Researcher: The target is the sulfur carrier subunit of molybdopterin synthase from the FCB group, possibly just one domain of it, and the binder is an antibody Fv.

Target sequence: MTVSVKLFATLRKYLPDDAINKTASIILDDPATTDDIVESMGIPDGHVHLILINGKHAESGSKIHDGEVISIFPPVAGGRN

Starting design: VH: QVQLQESGPGLVKPSETLSLTCTVSGFSISSDDWHWVRQAPGKGLEWLGVIQGGIYPQYNTPFTSRLTISVDTSKNQFSLKLSSVTAADTAVYYCARDYDDVFDHWGQGTLVTVSS VL: EIVLTQSPDFQSVTPKEKVTITCRASQSIGNKLHWYQQKPDQSPKLLIKHISTLHSGIPSRFSGSGSGTDFTLTINSLEAEDAATYYCQQSNSDTWTFGQGTKLEIK

Predicted structure:
Amino acid sequence: MTVSVKLFATLRKYLPDDAINKTASIILDDPATTDDIVESMGIPDGHVHLILINGKHAESGSKIHDGEVISIFPPVAGGRN
Amino acid sequence: QVQLQESGPGLVKPSETLSLTCTVSGFSISSDDWHWVRQAPGKGLEWLGVIQGGIYPQYNTPFTSRLTISVDTSKNQFSLKLSSVTAADTAVYYCARDYDDVFDHWGQGTLVTVSS
Amino acid sequence: EIVLTQSPDFQSVTPKEKVTITCRASQSIGNKLHWYQQKPDQSPKLLIKHISTLHSGIPSRFSGSGSGTDFTLTINSLEAEDAATYYCQQSNSDTWTFGQGTKLEIK
């Protein structure tokens, strides 16, 4: 499957060099979850606060499907460096 | 086609709250990052802040205590509130779309004058 | 805060001349340097993104170069319509900044 993953704030440093508009295209084997995205991109434990699937809140470990848009936010309040 | 339009009062009294709204058409405000930039008369551009993905705000350091950027997804609008204004806050206020770290679309700007 | 310093602040130029505007960052900003044009009573307009990539619809007489802390906007054959104020902008940090601007006028 292929999903679009958009990263926010301090998580943007985990984007691959070919990302466009802060969004990476991630290829995963079926079945996959949000945890597989976090692992694939090398995002450390504790750096994820909020995950959206197609704009809707999702719990960690939520199942994902081909063509979905995943947004991942860090716990950093106020957009600090 | 993306279009941005600022709206709000052109005159605000000192110590009150400056409140502006940007209406976005052509794209959902949840899909990109949306900024406020201002320009005092005869001066350069000053970045105020951003709302990322309709959820995650960041503010320029001088404004962290006075500035709020918020979103109304049902109206496809984002807004600026700047509290405790002084004459130094007189400026043209622009809303802008951030695509790939650049401002590729700007509103036309609206002048806000802070005066008694 | 990353400070961007443009040079010159003002330049009076003759049509068809080559014009060079510089932008210096107070620390390295990678390729996160962009250029905007602003004509009187108008909104800014994106010219160049990521040092050297022309935005769609921008004439090829505009070009950008540089790296690290030193960046340049070049207009290879100035036209009368290019009279404007030009700003560099960085997006390398969480707080974005603009240069102070460079005003070009036609002689």

Where does the antibody sit?

Modeller: It covers strand residues Lys6, Phe8 and Phe73, helical Thr10 and Arg12, and loops carrying Ala9, Ile20 to Lys22, and Pro74 to Ala77. Antibody residues are marked heavy or light, the rest are the target's, and numbering is sequential along each chain. All structures and binding effects here are computed, and would take experiments to confirm.

Researcher: What does heavy Q52M/D100T with light D94L do?

Modeller: Heavy Gln52 in CDR-H2 rests on Phe8 and hydrogen-bonds to Arg12 and the Ala9 backbone. Heavy Asp100 in CDR-H3 hydrogen-bonds to Asn21, while light Asp94 in CDR-L3 has no regular partner. Predicted affinity decreases sharply. The mutant has no reliable placement, so lost hydrogen bonding is only a possible cause.

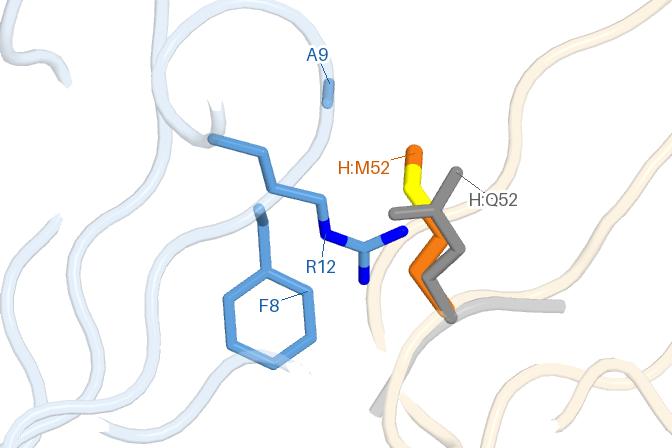
Heavy Q52M is shown near Phe8, Ala9 and Arg12, with the old side chain gray, the new one orange and target residues blue. These views use one predicted model apiece and draw its polar contacts as dashes; the description keeps to bonds found in a majority of the models.

Researcher: And heavy G53L/D100Y?

Modeller: Heavy Gly53 in CDR-H2 grazes Phe8, and heavy Asp100 holds Asn21. The pair is predicted to be very damaging. No dependable complex emerges; either larger side chain might crowd its loop.

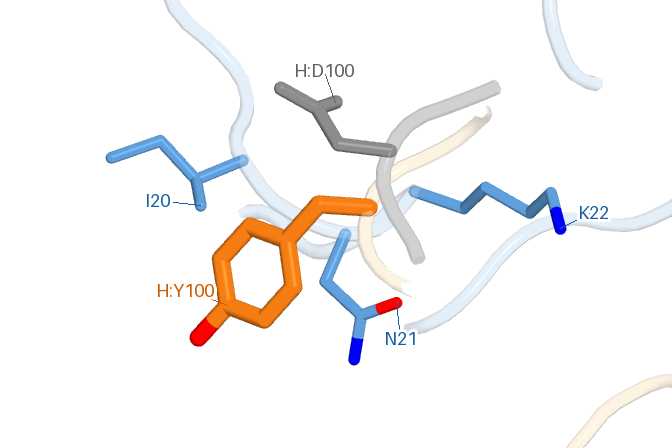
Heavy D100Y is shown beside Ile20, Asn21 and Lys22.

Researcher: How about heavy S31G/D33I/D98N?

Modeller: In CDR-H1, the heavy Ser31 backbone hydrogen-bonds to Lys6, and heavy Asp33 forms salt bridges with Arg12 and Lys22. Heavy Asp98 in CDR-H3 also pairs with Lys22. There is a large decrease in predicted affinity. The new contacts are uncertain, but removing acids that face basic residues is a plausible cause.

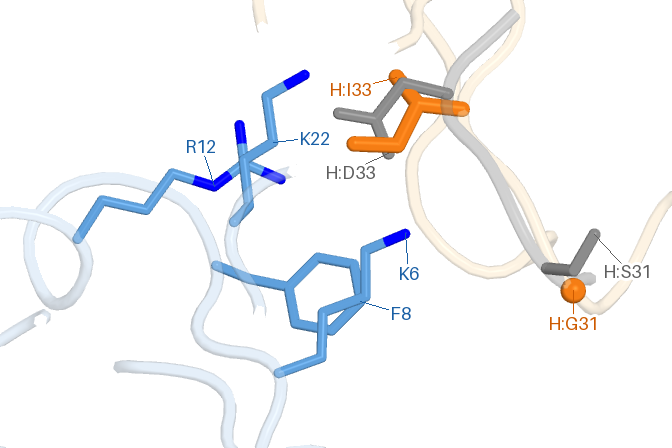
Heavy D33I and S31G are laid onto the parent's pose near Lys6, Phe8, Arg12 and Lys22.

Researcher: What happens with heavy P57A/Y99D?

Modeller: Heavy Pro57 in CDR-H2 brushes Gly79, and heavy Tyr99 in CDR-H3 lies against Asn21. Predicted affinity decreases, and the docking becomes uncertain. The loops may miss the proline's stiffness or the tyrosine's broad ring.

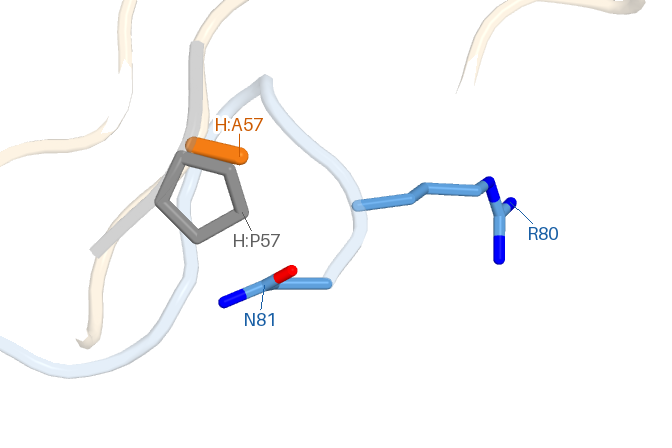
Heavy P57A is shown with Arg80 and Asn81.

Researcher: What about heavy D33E with light N92D?

Modeller: Heavy Asp33 bridges Arg12 and Lys22, while light Asn92 in CDR-L3 makes no lasting contact. Predicted affinity increases, and this mutant replaces the starting design as the parent for further swaps. Heavy Glu33 pairs with Lys6 and Lys22 and leans on Phe8. Light Asp92 just reaches Arg12, which gains hydrogen bonds to the light Ser91 and Ser93 backbones. Glutamate's extra reach may help, as may the added negative charge near Arg12.

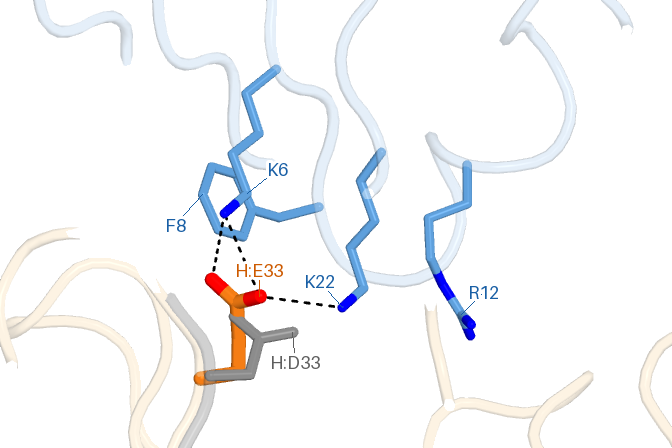
Heavy D33E is shown among Lys6, Phe8, Arg12 and Lys22.

Researcher: And heavy S31Y with light D92G?

Modeller: Heavy Ser31 has its backbone bond to Lys6, and light Asp92 skims Arg12. This is predicted to be damaging. Heavy Tyr31 keeps the bond and meets Val69, and heavy Asp32 gains a salt bridge to Lys6. However, light Gly92 is out of contact, and the light chain's backbone bonds to Arg12 vanish, which may outweigh those gains.

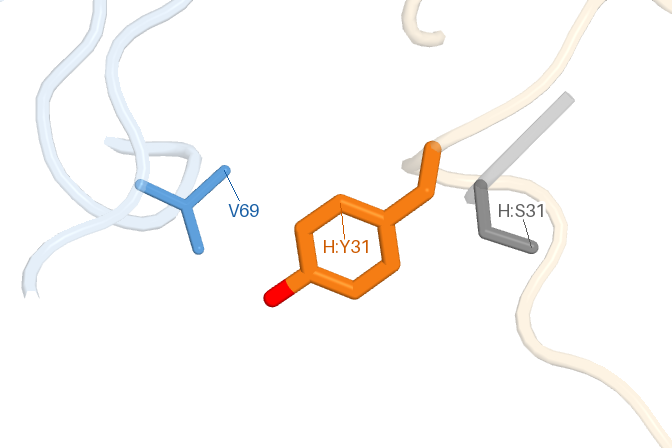
Heavy S31Y is shown next to Val69.

Researcher: How does heavy I55L/D100Y/D101N fare?

Modeller: Heavy Ile55 in CDR-H2 sits against Leu52 and Phe73. In CDR-H3, heavy Asp100 holds Asn21 and heavy Asp101 bridges Arg12 and Lys22. Predicted affinity decreases greatly, with no trustworthy pose to inspect. Heavy D100Y recurs from an earlier poor mutant, making it a suspect, though it isn't isolated.

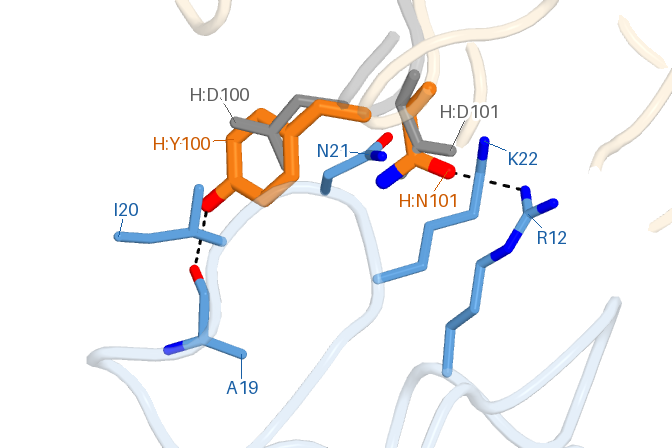
Heavy D100Y and D101N are shown with Arg12 and the stretch from Ala19 to Lys22.

Researcher: What do you expect of heavy Y56H/Y99R?

Modeller: Heavy Tyr56 in CDR-H2 covers Phe73, Pro74 and Val76 and hydrogen-bonds to the Pro74 backbone. Heavy Tyr99 touches Asn21. The swaps are predicted to be very damaging. Heavy His56 retains Phe73 and Val76 but loses Pro74, heavy Arg99 still meets Asn21, and heavy Asp32 gains a bridge to Lys6. The smaller ring probably covers the hydrophobic patch less well, and arginine may be unwelcome at so basic a site.

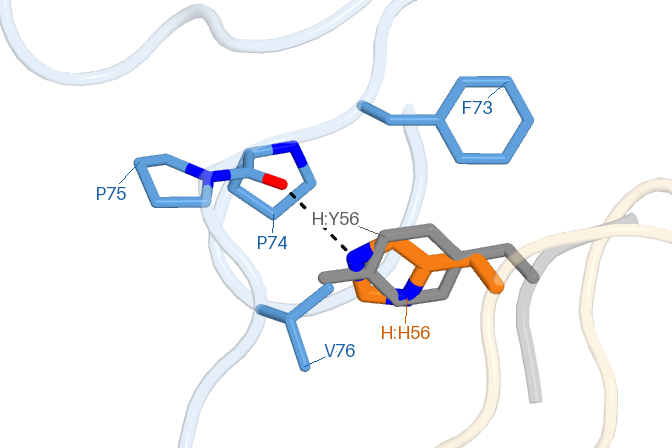
Heavy Y56H is shown against Phe73, Pro74, Pro75 and Val76.

Researcher: And heavy Q52E with light D94V?

Modeller: In this parent, heavy Gln52 only rests on Phe8, while light Asp94 touches Ala9 and hydrogen-bonds to the Thr10 backbone. The pair is predicted to be advantageous and joins the parent. Heavy Glu52 keeps Phe8, bonds to the Ala9 backbone and forms a salt bridge with Arg12, which heavy Asp101 gives up. Light Val94 lies against Ala9 and Thr10, and heavy Tyr56 trades its Pro74 hydrogen bond for contact with Ala9. Both the new charge and the nonpolar cover around Ala9 could contribute.

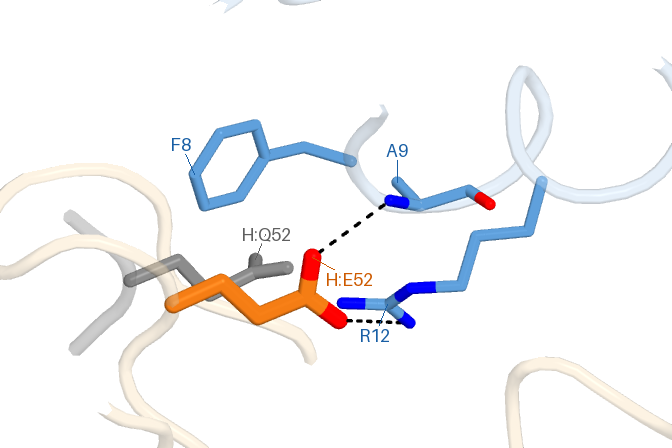
Heavy Q52E is shown with Phe8, Ala9 and Arg12.

Researcher: What does heavy E52I/D100S do?

Modeller: Heavy Glu52 engages Phe8, Ala9 and Arg12, and heavy Asp100 still holds Asn21. Predicted affinity decreases steeply. The binding mode is unresolved, but isoleucine cannot supply glutamate's salt bridge or hydrogen bond, and serine may suit Asn21 poorly.

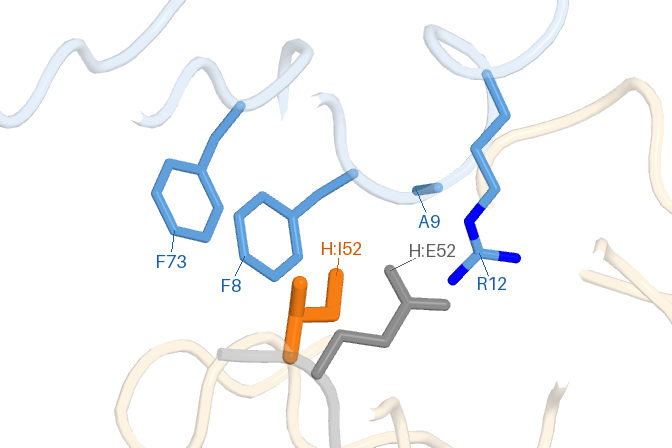
Heavy E52I is shown near Phe8, Ala9, Arg12 and Phe73.

Researcher: How about heavy E33Q/Y99H?

Modeller: Heavy Glu33 bridges Lys6 and Lys22, and heavy Tyr99 leans on Asn21. The result is a large decrease in predicted affinity. Heavy Gln33 touches Lys22 without either salt bridge. Heavy Asp98 also loses its bridge to Lys22, and heavy Ser31 its bond to Lys6, although heavy His99 adds a hydrogen bond to Asn21. Since glutamine is nearly glutamate's shape, the missing charge is the likelier cause.

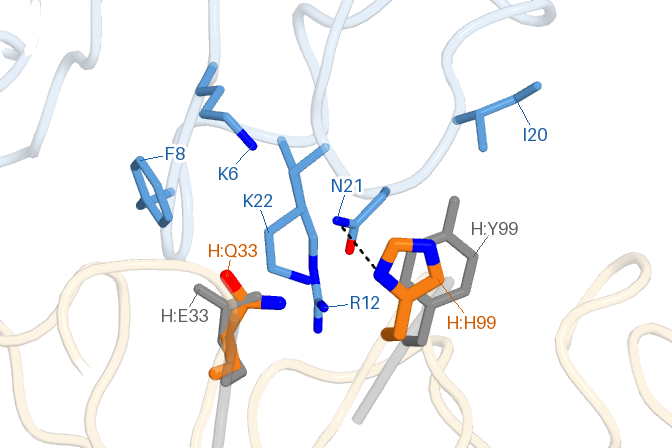
Heavy E33Q and Y99H are shown with Lys6, Phe8, Arg12, Ile20, Asn21 and Lys22.

Researcher: And heavy E52I/D98W?

Modeller: Heavy Glu52 pairs with Arg12, and heavy Asp98 with Lys22. Replacing both is predicted to be highly damaging. No settled arrangement emerges, perhaps because the basic residues lose partners and tryptophan is hard to accommodate.

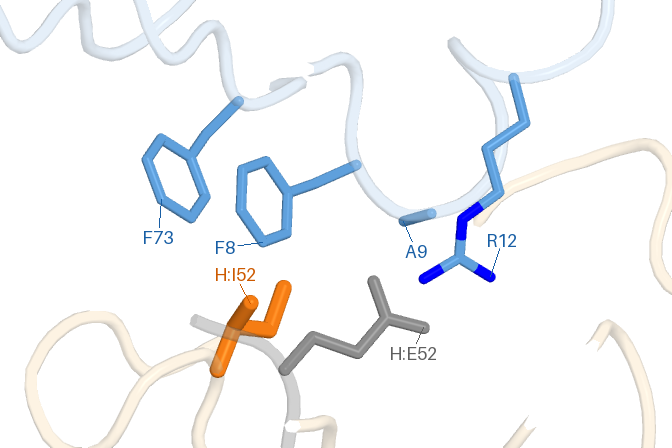
Heavy E52I is drawn with Phe8, Ala9, Arg12 and Phe73.

Researcher: What about heavy S30T/D98E with light W96Y?

Modeller: Heavy Asp98 pairs with Lys22, while neither heavy Ser30 in CDR-H1 nor light Trp96 in CDR-L3 consistently reaches the target. Predicted affinity increases, making this the parent. Heavy Glu98 keeps the bridge, heavy Thr30 stays out of contact, and light Tyr96 hydrogen-bonds to Arg12 and Lys22. Heavy Ile55 gains Leu50, heavy Tyr56 gains Ala77 and heavy Asp100 gains Ile20, while heavy Ser31 lets go of Lys6 and heavy Glu33 of Lys22. The new tyrosine hydroxyl is a plausible contributor, but the swaps can't be separated.

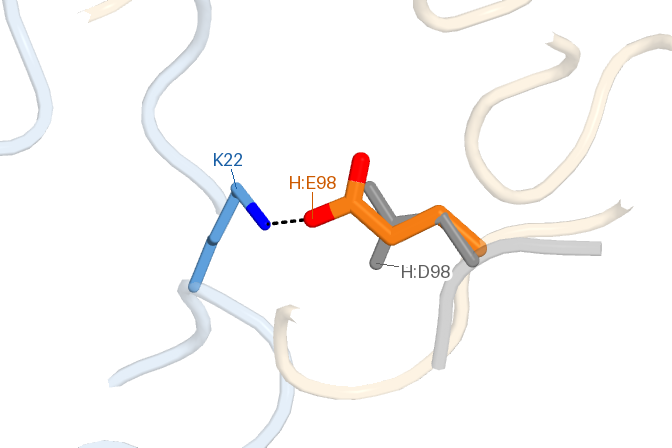
Heavy D98E is shown beside Lys22.

Researcher: How does heavy Q58I with light S91D fare?

Modeller: Heavy Gln58 in CDR-H2 brushes Ala9 and Ala77, and light Ser91 in CDR-L3 now only grazes Arg12. Predicted affinity decreases. Heavy Ile58 settles against Ala9, and light Asp91 finds no stable partner. These small contact changes don't explain the loss.

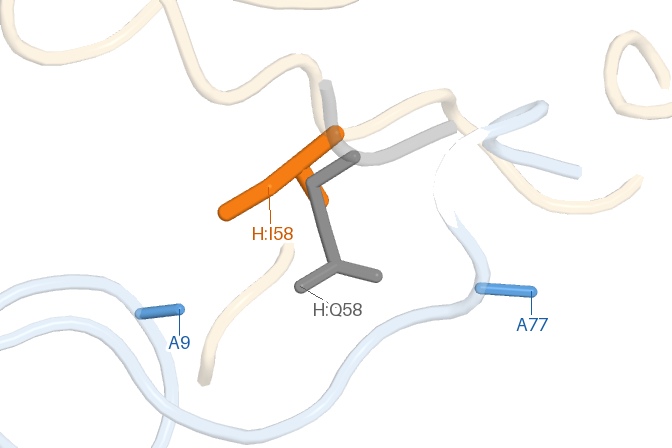
Heavy Q58I is shown with Ala9 and Ala77.

Researcher: And heavy Y99L/D100T with light Y96F?

Modeller: Heavy Tyr99 and Asp100 meet Asn21, the latter also touching Ile20, and light Tyr96 bonds to Arg12 and Lys22. This mutant is predicted to be very damaging. Its position on the target is unclear, but phenylalanine lacks the bonding hydroxyl, and the heavy swaps may disturb the fit around Asn21.

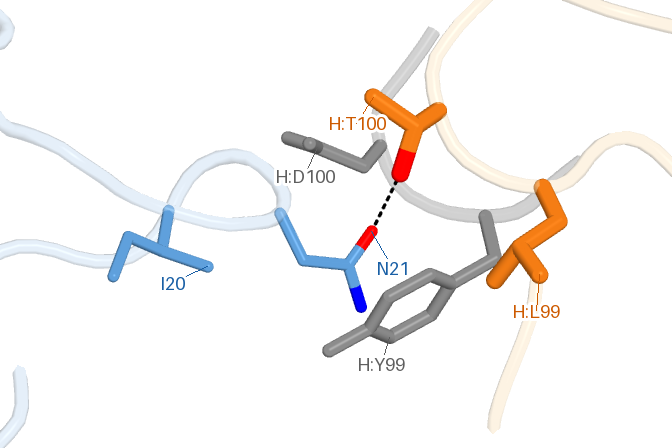
Heavy D100T and Y99L are shown near Ile20 and Asn21.

Researcher: What happens with heavy S31G/D101L?

Modeller: Heavy Ser31 has no persistent contact in this parent, and heavy Asp101 forms a salt bridge with Lys22. The swaps are predicted to be advantageous, and both are kept. Heavy Gly31 restores the backbone bond to Lys6, and heavy Leu101 lies against Lys22, which gains bridges to heavy Glu33 and Glu52. Hydrogen bonds from heavy Asp32 to Asn21, heavy Tyr56 to Ala77 and light Tyr96 to Arg12 disappear. Leucine may cover the lysine's hydrocarbon stem while other acids satisfy its charge, though glycine's flexibility could also matter.

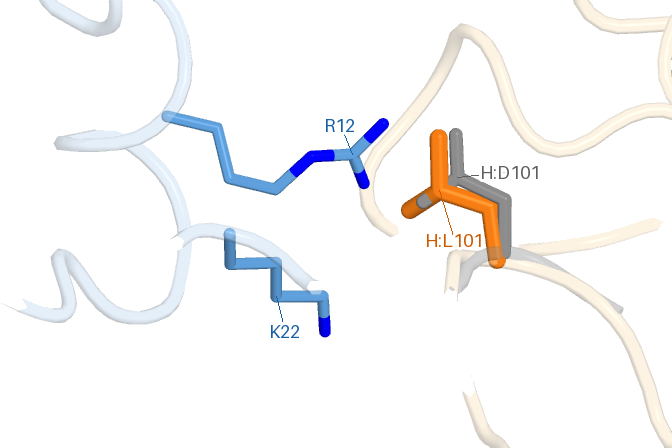
Heavy D101L is shown with Arg12 and Lys22.

Researcher: How about heavy E33L/I55T/E98N?

Modeller: Heavy Glu33 bridges Lys6 and Lys22 and touches Phe8, heavy Ile55 rests on Phe73, and heavy Glu98 pairs with Lys22. Predicted affinity decreases sharply. The complex can't be placed with confidence, but the loss fits the earlier mutants that remove these acids.

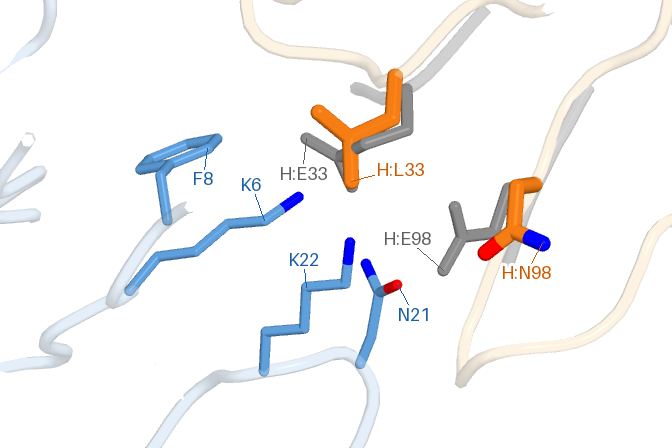
Heavy E33L and E98N are laid onto the parent's pose near Lys6, Phe8, Asn21 and Lys22.

Researcher: Which design comes out best overall?

Modeller: The one carrying heavy S30T/S31G/D33E/Q52E/D98E/D101L and light N92D/D94V/W96Y. Its predicted affinity increases greatly over the start, and its interface is modelled with confidence.

Final design: VH: QVQLQESGPGLVKPSETLSLTCTVSGFSITGDEWHWVRQAPGKGLEWLGVIEGGIYPQYNTPFTSRLTISVDTSKNQFSLKLSSVTAADTAVYYCAREYDLVFDHWGQGTLVTVSS VL: EIVLTQSPDFQSVTPKEKVTITCRASQSIGNKLHWYQQKPDQSPKLLIKHISTLHSGIPSRFSGSGSGTDFTLTINSLEAEDAATYYCQQSDSVTYTFGQGTKLEIK

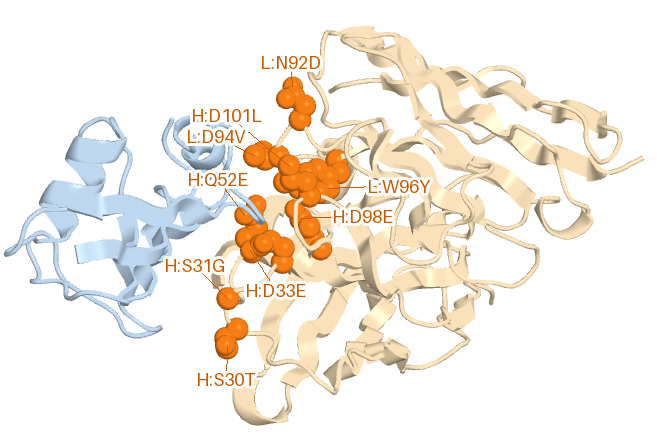
The whole final complex is shown with the target pale blue, the binder pale orange and side chains that differ from the start as orange spheres.

Researcher: So what does this target want from a binder?

Modeller: The predictions favor well-placed acids facing its basic residues. Glutamates at heavy 33, 52 and 98 surround Lys22, while heavy Asp32, Glu33 and the Gly31 backbone engage Lys6. Not every acid appears necessary, since the best design has leucine at heavy 101 and valine at light 94.

They also favor nonpolar cover beside those charges: heavy Ile55 on Phe73, heavy Tyr56 across Phe73 to Val76, and light Val94 at Ala9 and Thr10. Heavy Tyr99 and Asp100 hold Asn21, and the light Ser91 backbone meets Arg12, in a loop carrying light Asp92 and Tyr96.

The predictions argue against removing the charge at heavy 33 or 98, putting a hydrophobic residue at heavy 52, or replacing heavy Tyr99 or Asp100. Every mutant that does so loses predicted affinity, although each carries several swaps, so the role of any single position remains an inference.